# Antibody Fv variants against a HicA family toxin

The target was a HicA family toxin from Chloroflexota, the toxic partner of a type II toxin-antitoxin system. The sequence used may represent a single domain.

Target sequence: MPANIEIFNMPRRYTPREVERIVRRLGWEFSHQTGSHVIYTKPGFSHVVIPESRSQVRVGTLASVCRQLGVTRFEFDKIALEVL

Starting Fv: VH: QVQLVQSGAEVKKPGASVKVSCKASGYDFDDYNISWVRQAPGQGIEWMGWIDPENGKTNYAQKVQGRVTMTTDRSTSTAYMDLRSLRSDDTAVYYCARVIDDDTGGERIYDGMDVWGQGTTVTVSS VL: DVVMTQSPLSLPVTLGQPASISCRSSQSLVTKGGDSILNWFQQRPGQSPRRLIYKGSNRDSGVPDRFSGSGSGTDFTLKISRVEAEDVGFYYCMQSYQVPYTFGGGTKVEIK

Folding the sequences together gives this model.
């Protein structure tokens, strides 16, 4: 582990399945899948799209998932601690 | 803090090769593509290509296709750009920059270079 | 390839006055999601470029609010509401909508 405390705080990465668990915990339900993109829905809310093309969801894609969910990355990470 | 730190200046003769390094820190190296661009003295900025460090795939600009090789070493979070068969018009400052991508829509999009290296001056003269 | 055309090429400005830089793309930069994938960079003398604006109008963290981006599709504008001495340098637009990424020719901002 590097001696620099800032490196210690690097954001966690998630698999698509882990992202789906968090999305389900927030009340979205599986709707359908188009190719490698899994769509979740919740009445009154935006759809959430989770790509399965990579073993880990890239930070830019995760940022868009958070926007679709209406949560900050900090809130997303807190929920992950509860369900993963 | 996010940083891209490049190797030092190079002086080369025509026909030689140069390999510039770009060490990333402060973020997950696999989360971003690394683009390489260059800027000849007194001129604008030209994109050379990118590499995806997660899978090693590359995309090269046509002007440098066949003369450039981009690689990464994920264990050291370092990207490399190797330019061969150098000519005097390859004299430029070479930059690495990271590129974010987003794959939640009907098309994958790339937001441009949010963090840049400090640049590496390559001078090609006889 | 997407051609990016900037104007003006040279922009002498009086301190404290506004500056406006135009960038036009040869094709639409709008995604299906409605975003225009256009970036603005500042390059101070002797320094590497620094991103100011992404997606046409979003200011990067730490960029002063006197910088603003507007426009969509093919026509984009960078504005500096009150030019300061530290704003001297070159400004570039860049599309990252599709490879190869292409830059405008640059605008030199200088104090007259």
């Amino acid at each position: 582990m590097p001696a620099n405390i800032e490196i210690f705080n690097m954001p966690r990465r998630y698999t698509p399945r882990e992202v789906e668990r968090i999305v389900r915990r927030l009340g979205w339900e599986f709707s359908h899948q188009t190719g490698s993109h899994v769509i979740y829905t919740k009445p009154g809310f935006s759809h959430v799209v989770i790509p399965e093309s990579r073993s880990q969801v890239r930070v830019g894609t995760l940022a868009s998932v958070c926007r679709q969910l209406g949560v900050t990355r900090f809130e997303f990470d807190k929920i992950a601690l509860e369900v993963l | 803090q996010v940083q891209l730190v490049q190797s030092g200046a190079e002086v080369k003769k025509p026909g030689a090769s140069v390999k510039v390094s770009c060490k990333a820190s402060g973020y997950d190296f696999d989360d971003y593509n690394i683009s390489w661009v260059r800027q000849a003295p007194g001129q604008g900025i030209e994109w050379m290509g990118w590499i995806d460090p997660e899978n090693g795939k590359t995309n090269y600009a046509q002007k440098v296709q066949g003369r450039v090789t981009m690689t990464t070493d994920r264990s050291t979070s370092t990207a490399y750009m190797d330019l061969r068969s150098l000519r005097s018009d390859d004299t430029a400052v070479y930059y690495c920059a990271r590129v974010i991508d987003d794959d939640t829509g009907g098309e994958r999009i790339y937001d441009g270079m949010d963090v840049w290296g400090q640049g590496t001056t390559v001078t090609v003269s006889s | 390839d997407v051609v990016m055309t900037q104007s003006p090429l040279s922009l002498p400005v009086t301190l404290g006055q506004p500056a406006s830089i135009s960038c036009r793309s040869s094709q639409s930069l709008v995604t299906k999601g409605g975003d225009s994938i256009l970036n603005w960079f500042q390059q101070r003398p002797g320094q590497s470029p620094r991103r100011l604006i992404y997606k046409g109008s979003n200011r990067d963290s730490g960029v002063p609010d006197r910088f603003s981006g507007s426009g969509s599709g093919t026509d984009f504008t960078l504005k500096i509401s009150r030019v300061e001495a530290e704003d001297v340098g070159f400004y570039y637009c860049m599309q990252s909508y599709q490879v190869p990424y292409t830059f405008g020719g640059g605008t030199k901002v200088e104090i007259k």

The site on the target comprised loop residues including R13, S53, R54 and R58, strand residues including H37 and P51, and a helical stretch from V59 to Q68. The Fv met it mainly through its three heavy-chain CDRs. Numbering ran sequentially along each chain and followed no antibody scheme. All structures and binding outcomes were computational predictions, with no experimental measurement. Each variant was built on, and compared with, the best design up to that point, called the working design.

## CDR-H3 beside the target helix

Heavy-chain T104A was a predicted upgrade to binding and was carried forward. The threonine had rested against target S64, whereas the alanine formed a backbone hydrogen bond to target Q68. Heavy-chain D102 and D103 also gained packing against target G60 and H37, respectively. The smaller side chain may have let the loop settle closer to the helix.

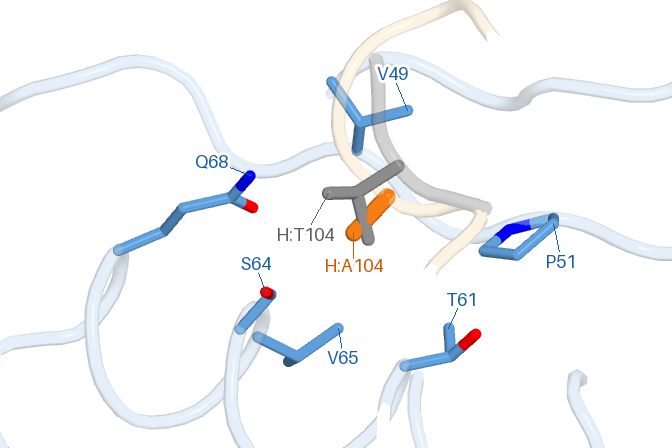
Heavy-chain T104A near target T61, S64 and Q68, with the old side chain in gray, the new one in orange and target residues in blue. The close-ups each come from a single predicted structure, whose polar contacts are dashed; the description keeps to bonds found in a majority of the models.

## CDR-H1 and CDR-H2 facing the arginines

For heavy-chain D30K with E54V, predicted binding was greatly weakened. D30 had hydrogen-bonded to target R58 through its backbone, and E54 had formed salt bridges with target R54 and R58. The variant could not be placed reliably on the target. Removing two acids and adding a lysine near arginines was probably unfavorable, although the two effects could not be separated.

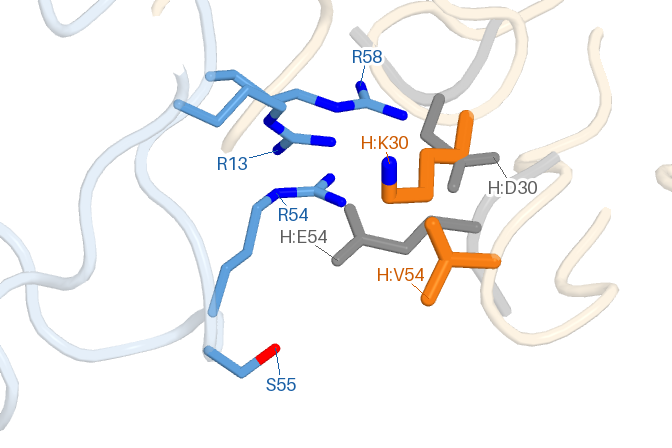
Heavy-chain D30K and E54V laid onto the working design's pose, near target R13, R54 and R58.

The heavy-chain D52K form was predicted to grip the target far less tightly. D52 had bridged target R54 and R58, and with lysine no credible binding arrangement emerged. The charge reversal presumably turned attraction to both arginines into repulsion.

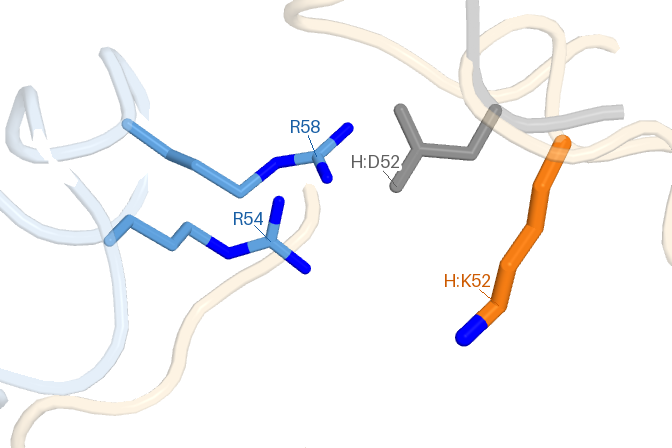
Heavy-chain D52K with target R54 and R58.

Following heavy-chain D31T and N33M, the target was expected to be bound less well. D31 had formed a salt bridge with target R13, packed against R13 and V59, and hydrogen-bonded to the V59 backbone. Threonine kept that hydrogen bond and added one from its own backbone to target R58, but lost the salt bridge and packing. Methionine only grazed R58, to which N33 had hydrogen-bonded. Either change could have contributed.

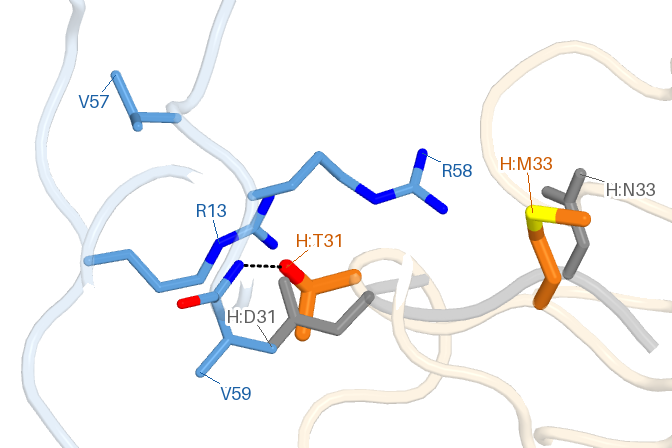
Heavy-chain D31T and N33M with target R13, R58 and V59.

Heavy-chain D31T alone amounted to a large predicted downgrade. Threonine lay against target R13, with neither the salt bridge nor the hydrogen bond to the V59 backbone. N33M therefore appeared to have softened the loss in the double mutant, although the methionine's own contacts did not explain how.

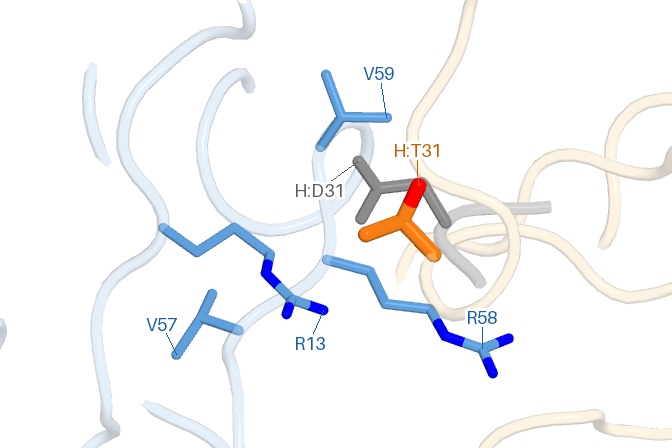
Heavy-chain D31T with target R13, R58 and V59.

With heavy-chain D31F, modelled binding was much weaker. The ring packed against target R13, Q56, V57 and R58, and its backbone hydrogen-bonded to R58. This broader contact apparently could not replace the aspartate's salt bridge and its hydrogen bond to target V59.

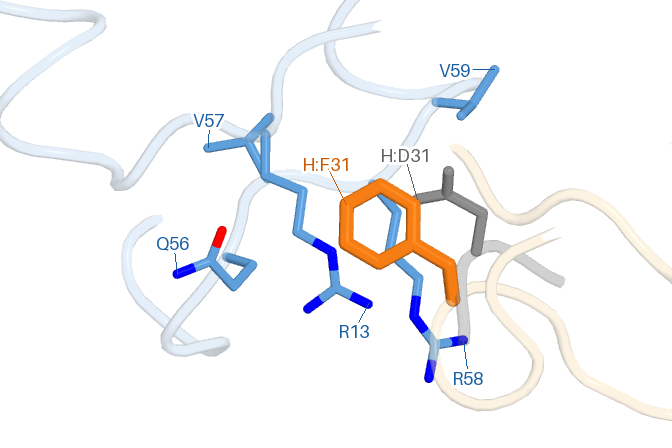
Heavy-chain D31F among target R13, Q56, V57, R58 and V59.

The heavy-chain D31V form was predicted to hold the target far more loosely, and its placement was uncertain. Valine offered neither a charge for target R13 nor a hydrogen-bonding side chain for the V59 backbone. Together, the substitutions at this position suggested a need for the carboxylate, which can serve both partners.

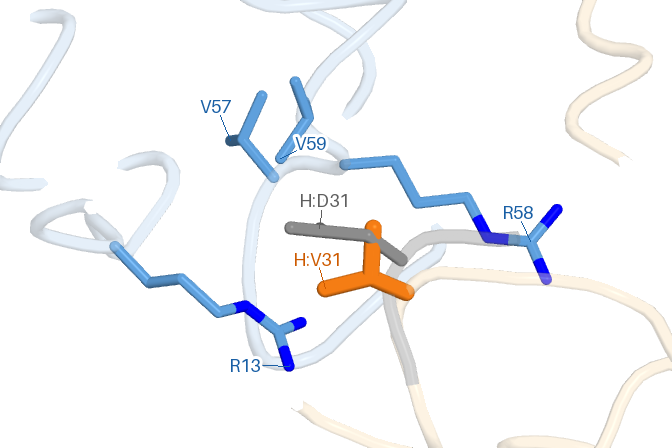
Heavy-chain D31V with target R13, R58 and V59.

## The middle of CDR-H3

After heavy-chain A104Y, much poorer binding was predicted. In place of the alanine's backbone hydrogen bond, tyrosine packed against target V49, S64, V65 and Q68 and made its own hydrogen bond to Q68. However, neighboring heavy-chain D103 lost its packing and backbone hydrogen bond with target H37, and heavy-chain R108 lost a hydrogen bond to target S53. The bulky ring probably displaced the loop, consistent with alanine's advantage over threonine.

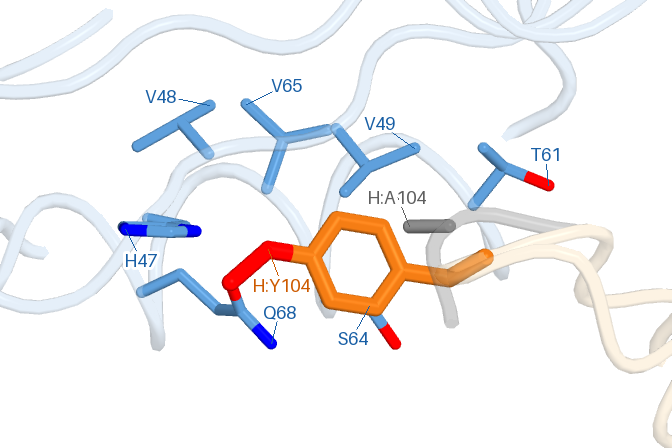
Heavy-chain A104Y beside target V49, S64, V65 and Q68.

Heavy-chain D101Y was a severe downgrade in the predictions. D101 had formed a salt bridge with target R58, and the tyrosine variant yielded no dependable model of the complex. Lost charge, added bulk or both may have been responsible.

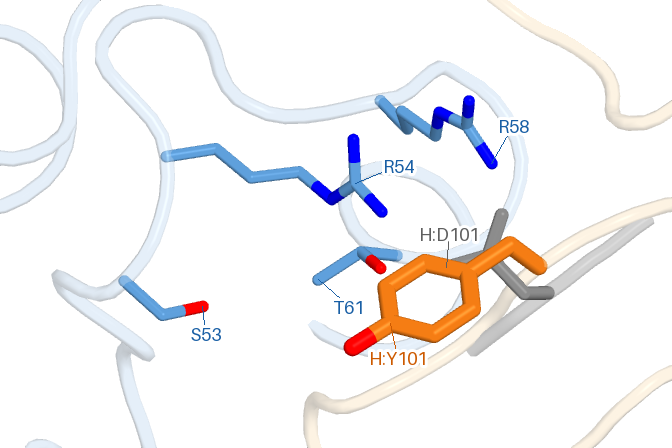
Heavy-chain D101Y near target R54, R58 and T61.

For heavy-chain D102G, computed binding was weakened. The aspartate had packed against target G60, hydrogen-bonded to S64 and paired with R67, whereas glycine only brushed G60 and T61. Backbone hydrogen bonds from heavy-chain D103 to target H37 and from heavy-chain A104 to target Q68 also disappeared. Removing the side chain and adding flexibility may have loosened this whole segment.

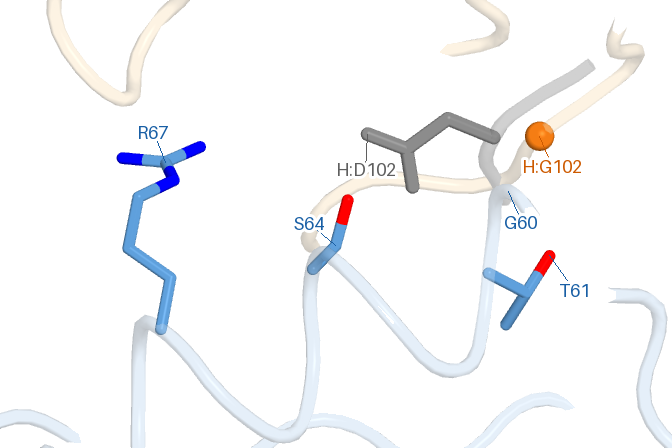
Heavy-chain D102G with target G60, T61, S64 and R67.

## Loops surrounding target R58 and R67

The heavy-chain P53R form was predicted to bind far less tightly. The proline had made only marginal contact with target R58, yet the variant had no well-defined position on the target. Arginine put a positive charge between heavy-chain D52 and E54, near the target's own arginines, and losing proline may also have altered the CDR-H2 turn.

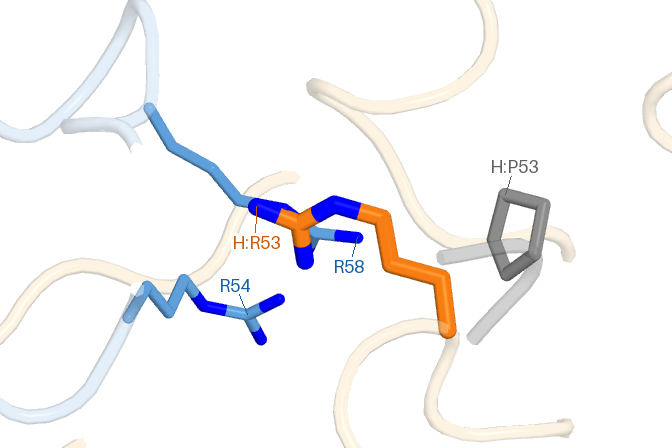
Heavy-chain P53R laid onto the working design's pose, beside target R54 and R58.

Following heavy-chain D30Q and light-chain K55D, predicted binding declined. Q30 retained the backbone hydrogen bond to target R58. Light-chain K55 had sat near the like-charged target R67, but aspartate there formed no lasting contact. Heavy-chain D31 and D103 lost packing against target R13 and H37, respectively. The contacts did not reveal which mutation was responsible.

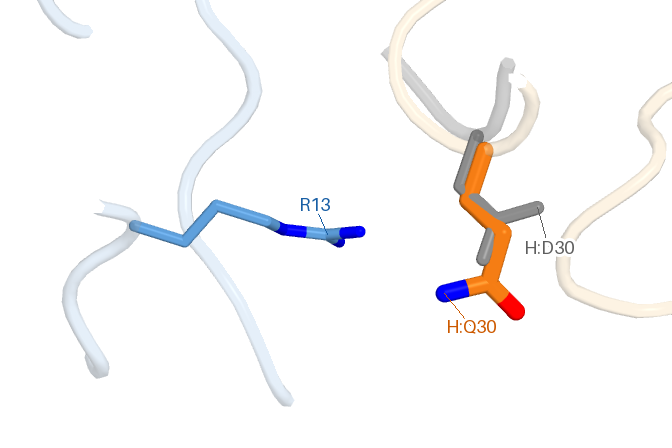
Heavy-chain D30Q near target R13.

Heavy-chain N33Q represented a large predicted downgrade. Asparagine had hydrogen-bonded to target R58, which glutamine hardly reached. Since both carry an amide, the extra methylene probably put that group out of position.

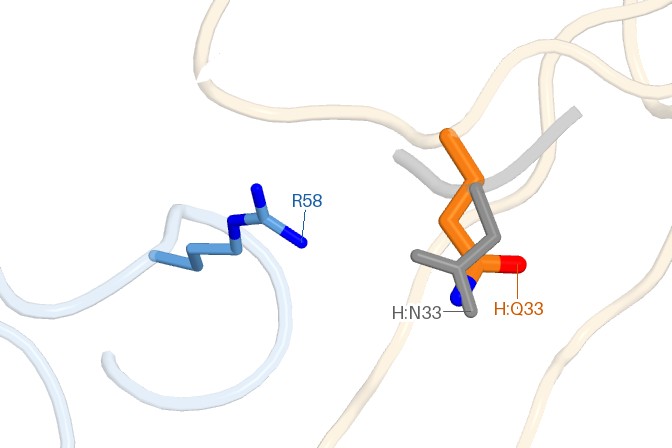
Heavy-chain N33Q beside target R58.

With heavy-chain E54A, binding was modelled as weaker. Alanine gave up the salt bridges to target R54 and R58 and retained only a faint contact with R58. Heavy-chain D31 also lost its packing against target R13 and its hydrogen bond to the V59 backbone. A new salt bridge between heavy-chain D101 and target R54 apparently did not compensate.

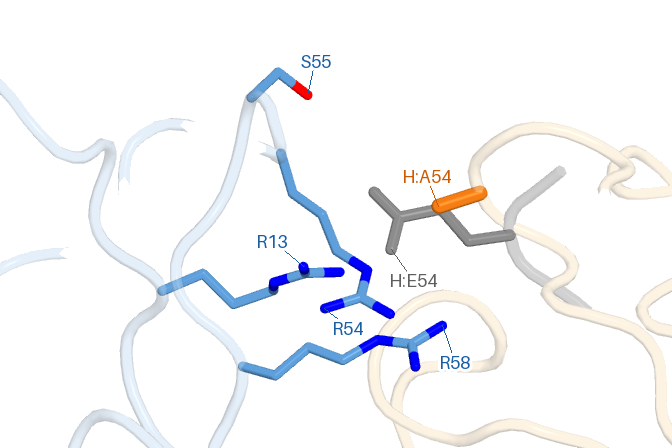
Heavy-chain E54A with target R54 and R58.

## The flanks of CDR-H3 and neighboring loops

The heavy-chain I100P form was predicted to grip the target more tightly and became the working design. Isoleucine had by then only skimmed target G60, and proline made no persistent contact. Heavy-chain A104 gained packing against target S64, while several contacts were lost, including the salt bridge from heavy-chain E54 to target R58. The contacts did not explain the gain, but proline may have stiffened CDR-H3 in a suitable shape.

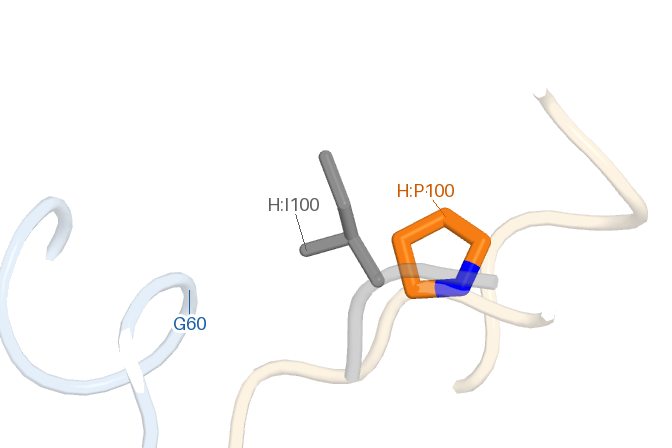
Heavy-chain I100P near target G60.

When heavy-chain N33Q was introduced into this background, the target was predicted to be bound far less well. Glutamine again lacked the hydrogen bond to target R58, and heavy-chain D31 lost its bond to the target V59 backbone. The recurrence supported a preference for the shorter amide.

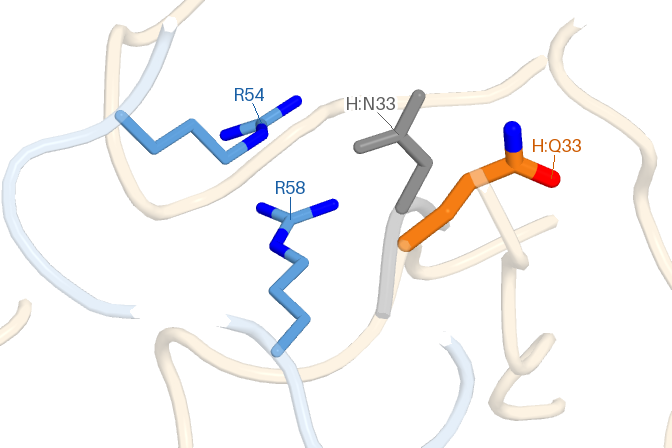
Heavy-chain N33Q in the I100P background, with target R54 and R58.

Heavy-chain R108L with light-chain Y101F was a predicted upgrade, and both mutations were kept. R108 had hydrogen-bonded to target S53 but lay close to the like-charged target R54 and R58. Leucine made no sustained target contact, nor did either residue at light-chain position 101. Relief of repulsion was a plausible explanation, although neither mutation was tested alone.

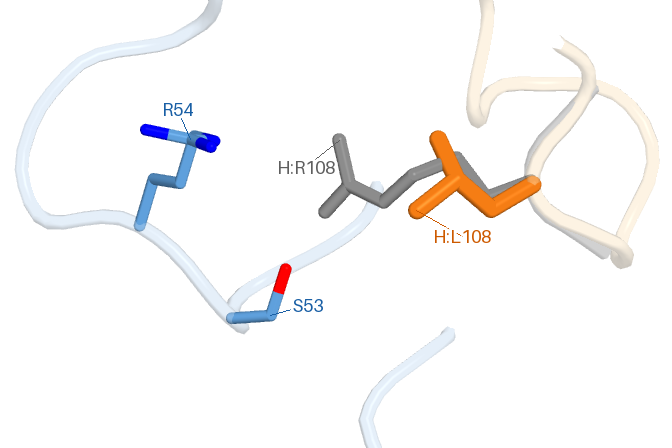
Heavy-chain R108L near target S53 and R54.

## The resulting interface

The best design overall carried heavy-chain T104A, I100P and R108L and light-chain Y101F. It was predicted to bind far better than the starting Fv, with a confidently modelled interface.

Final Fv: VH: QVQLVQSGAEVKKPGASVKVSCKASGYDFDDYNISWVRQAPGQGIEWMGWIDPENGKTNYAQKVQGRVTMTTDRSTSTAYMDLRSLRSDDTAVYYCARVPDDDAGGELIYDGMDVWGQGTTVTVSS VL: DVVMTQSPLSLPVTLGQPASISCRSSQSLVTKGGDSILNWFQQRPGQSPRRLIYKGSNRDSGVPDRFSGSGSGTDFTLKISRVEAEDVGFYYCMQSYQVPFTFGGGTKVEIK

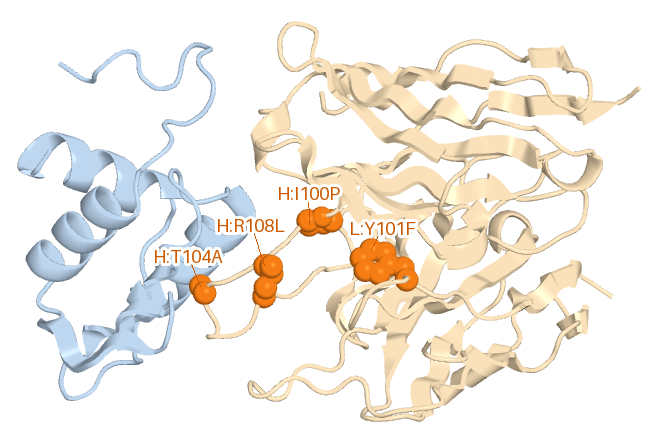
The final complex, with the target in pale blue, the Fv in pale orange and side chains that differ from the start as orange spheres.

The predictions favored an acidic heavy-chain surface against the target's arginines: D31 for target R13 and the V59 backbone, D52 for R54 and R58, E54 for R54, and D101 for R58. They also favored asparagine over glutamine at heavy-chain position 33, beside target R58, and aspartate over glycine at 102, beside target S64. Heavy-chain D28, Y32 and D103 contacted target R13, V59 and H37, respectively, but were never varied.

In CDR-H3, the predictions preferred a small residue at 104 and proline at 100, and possibly an uncharged residue at 108. They disfavored new positive charges in CDR-H2, uncharged replacements for the salt-bridging acids, and aromatic rings at heavy-chain positions 31 and 104, even where those rings touched more of the target.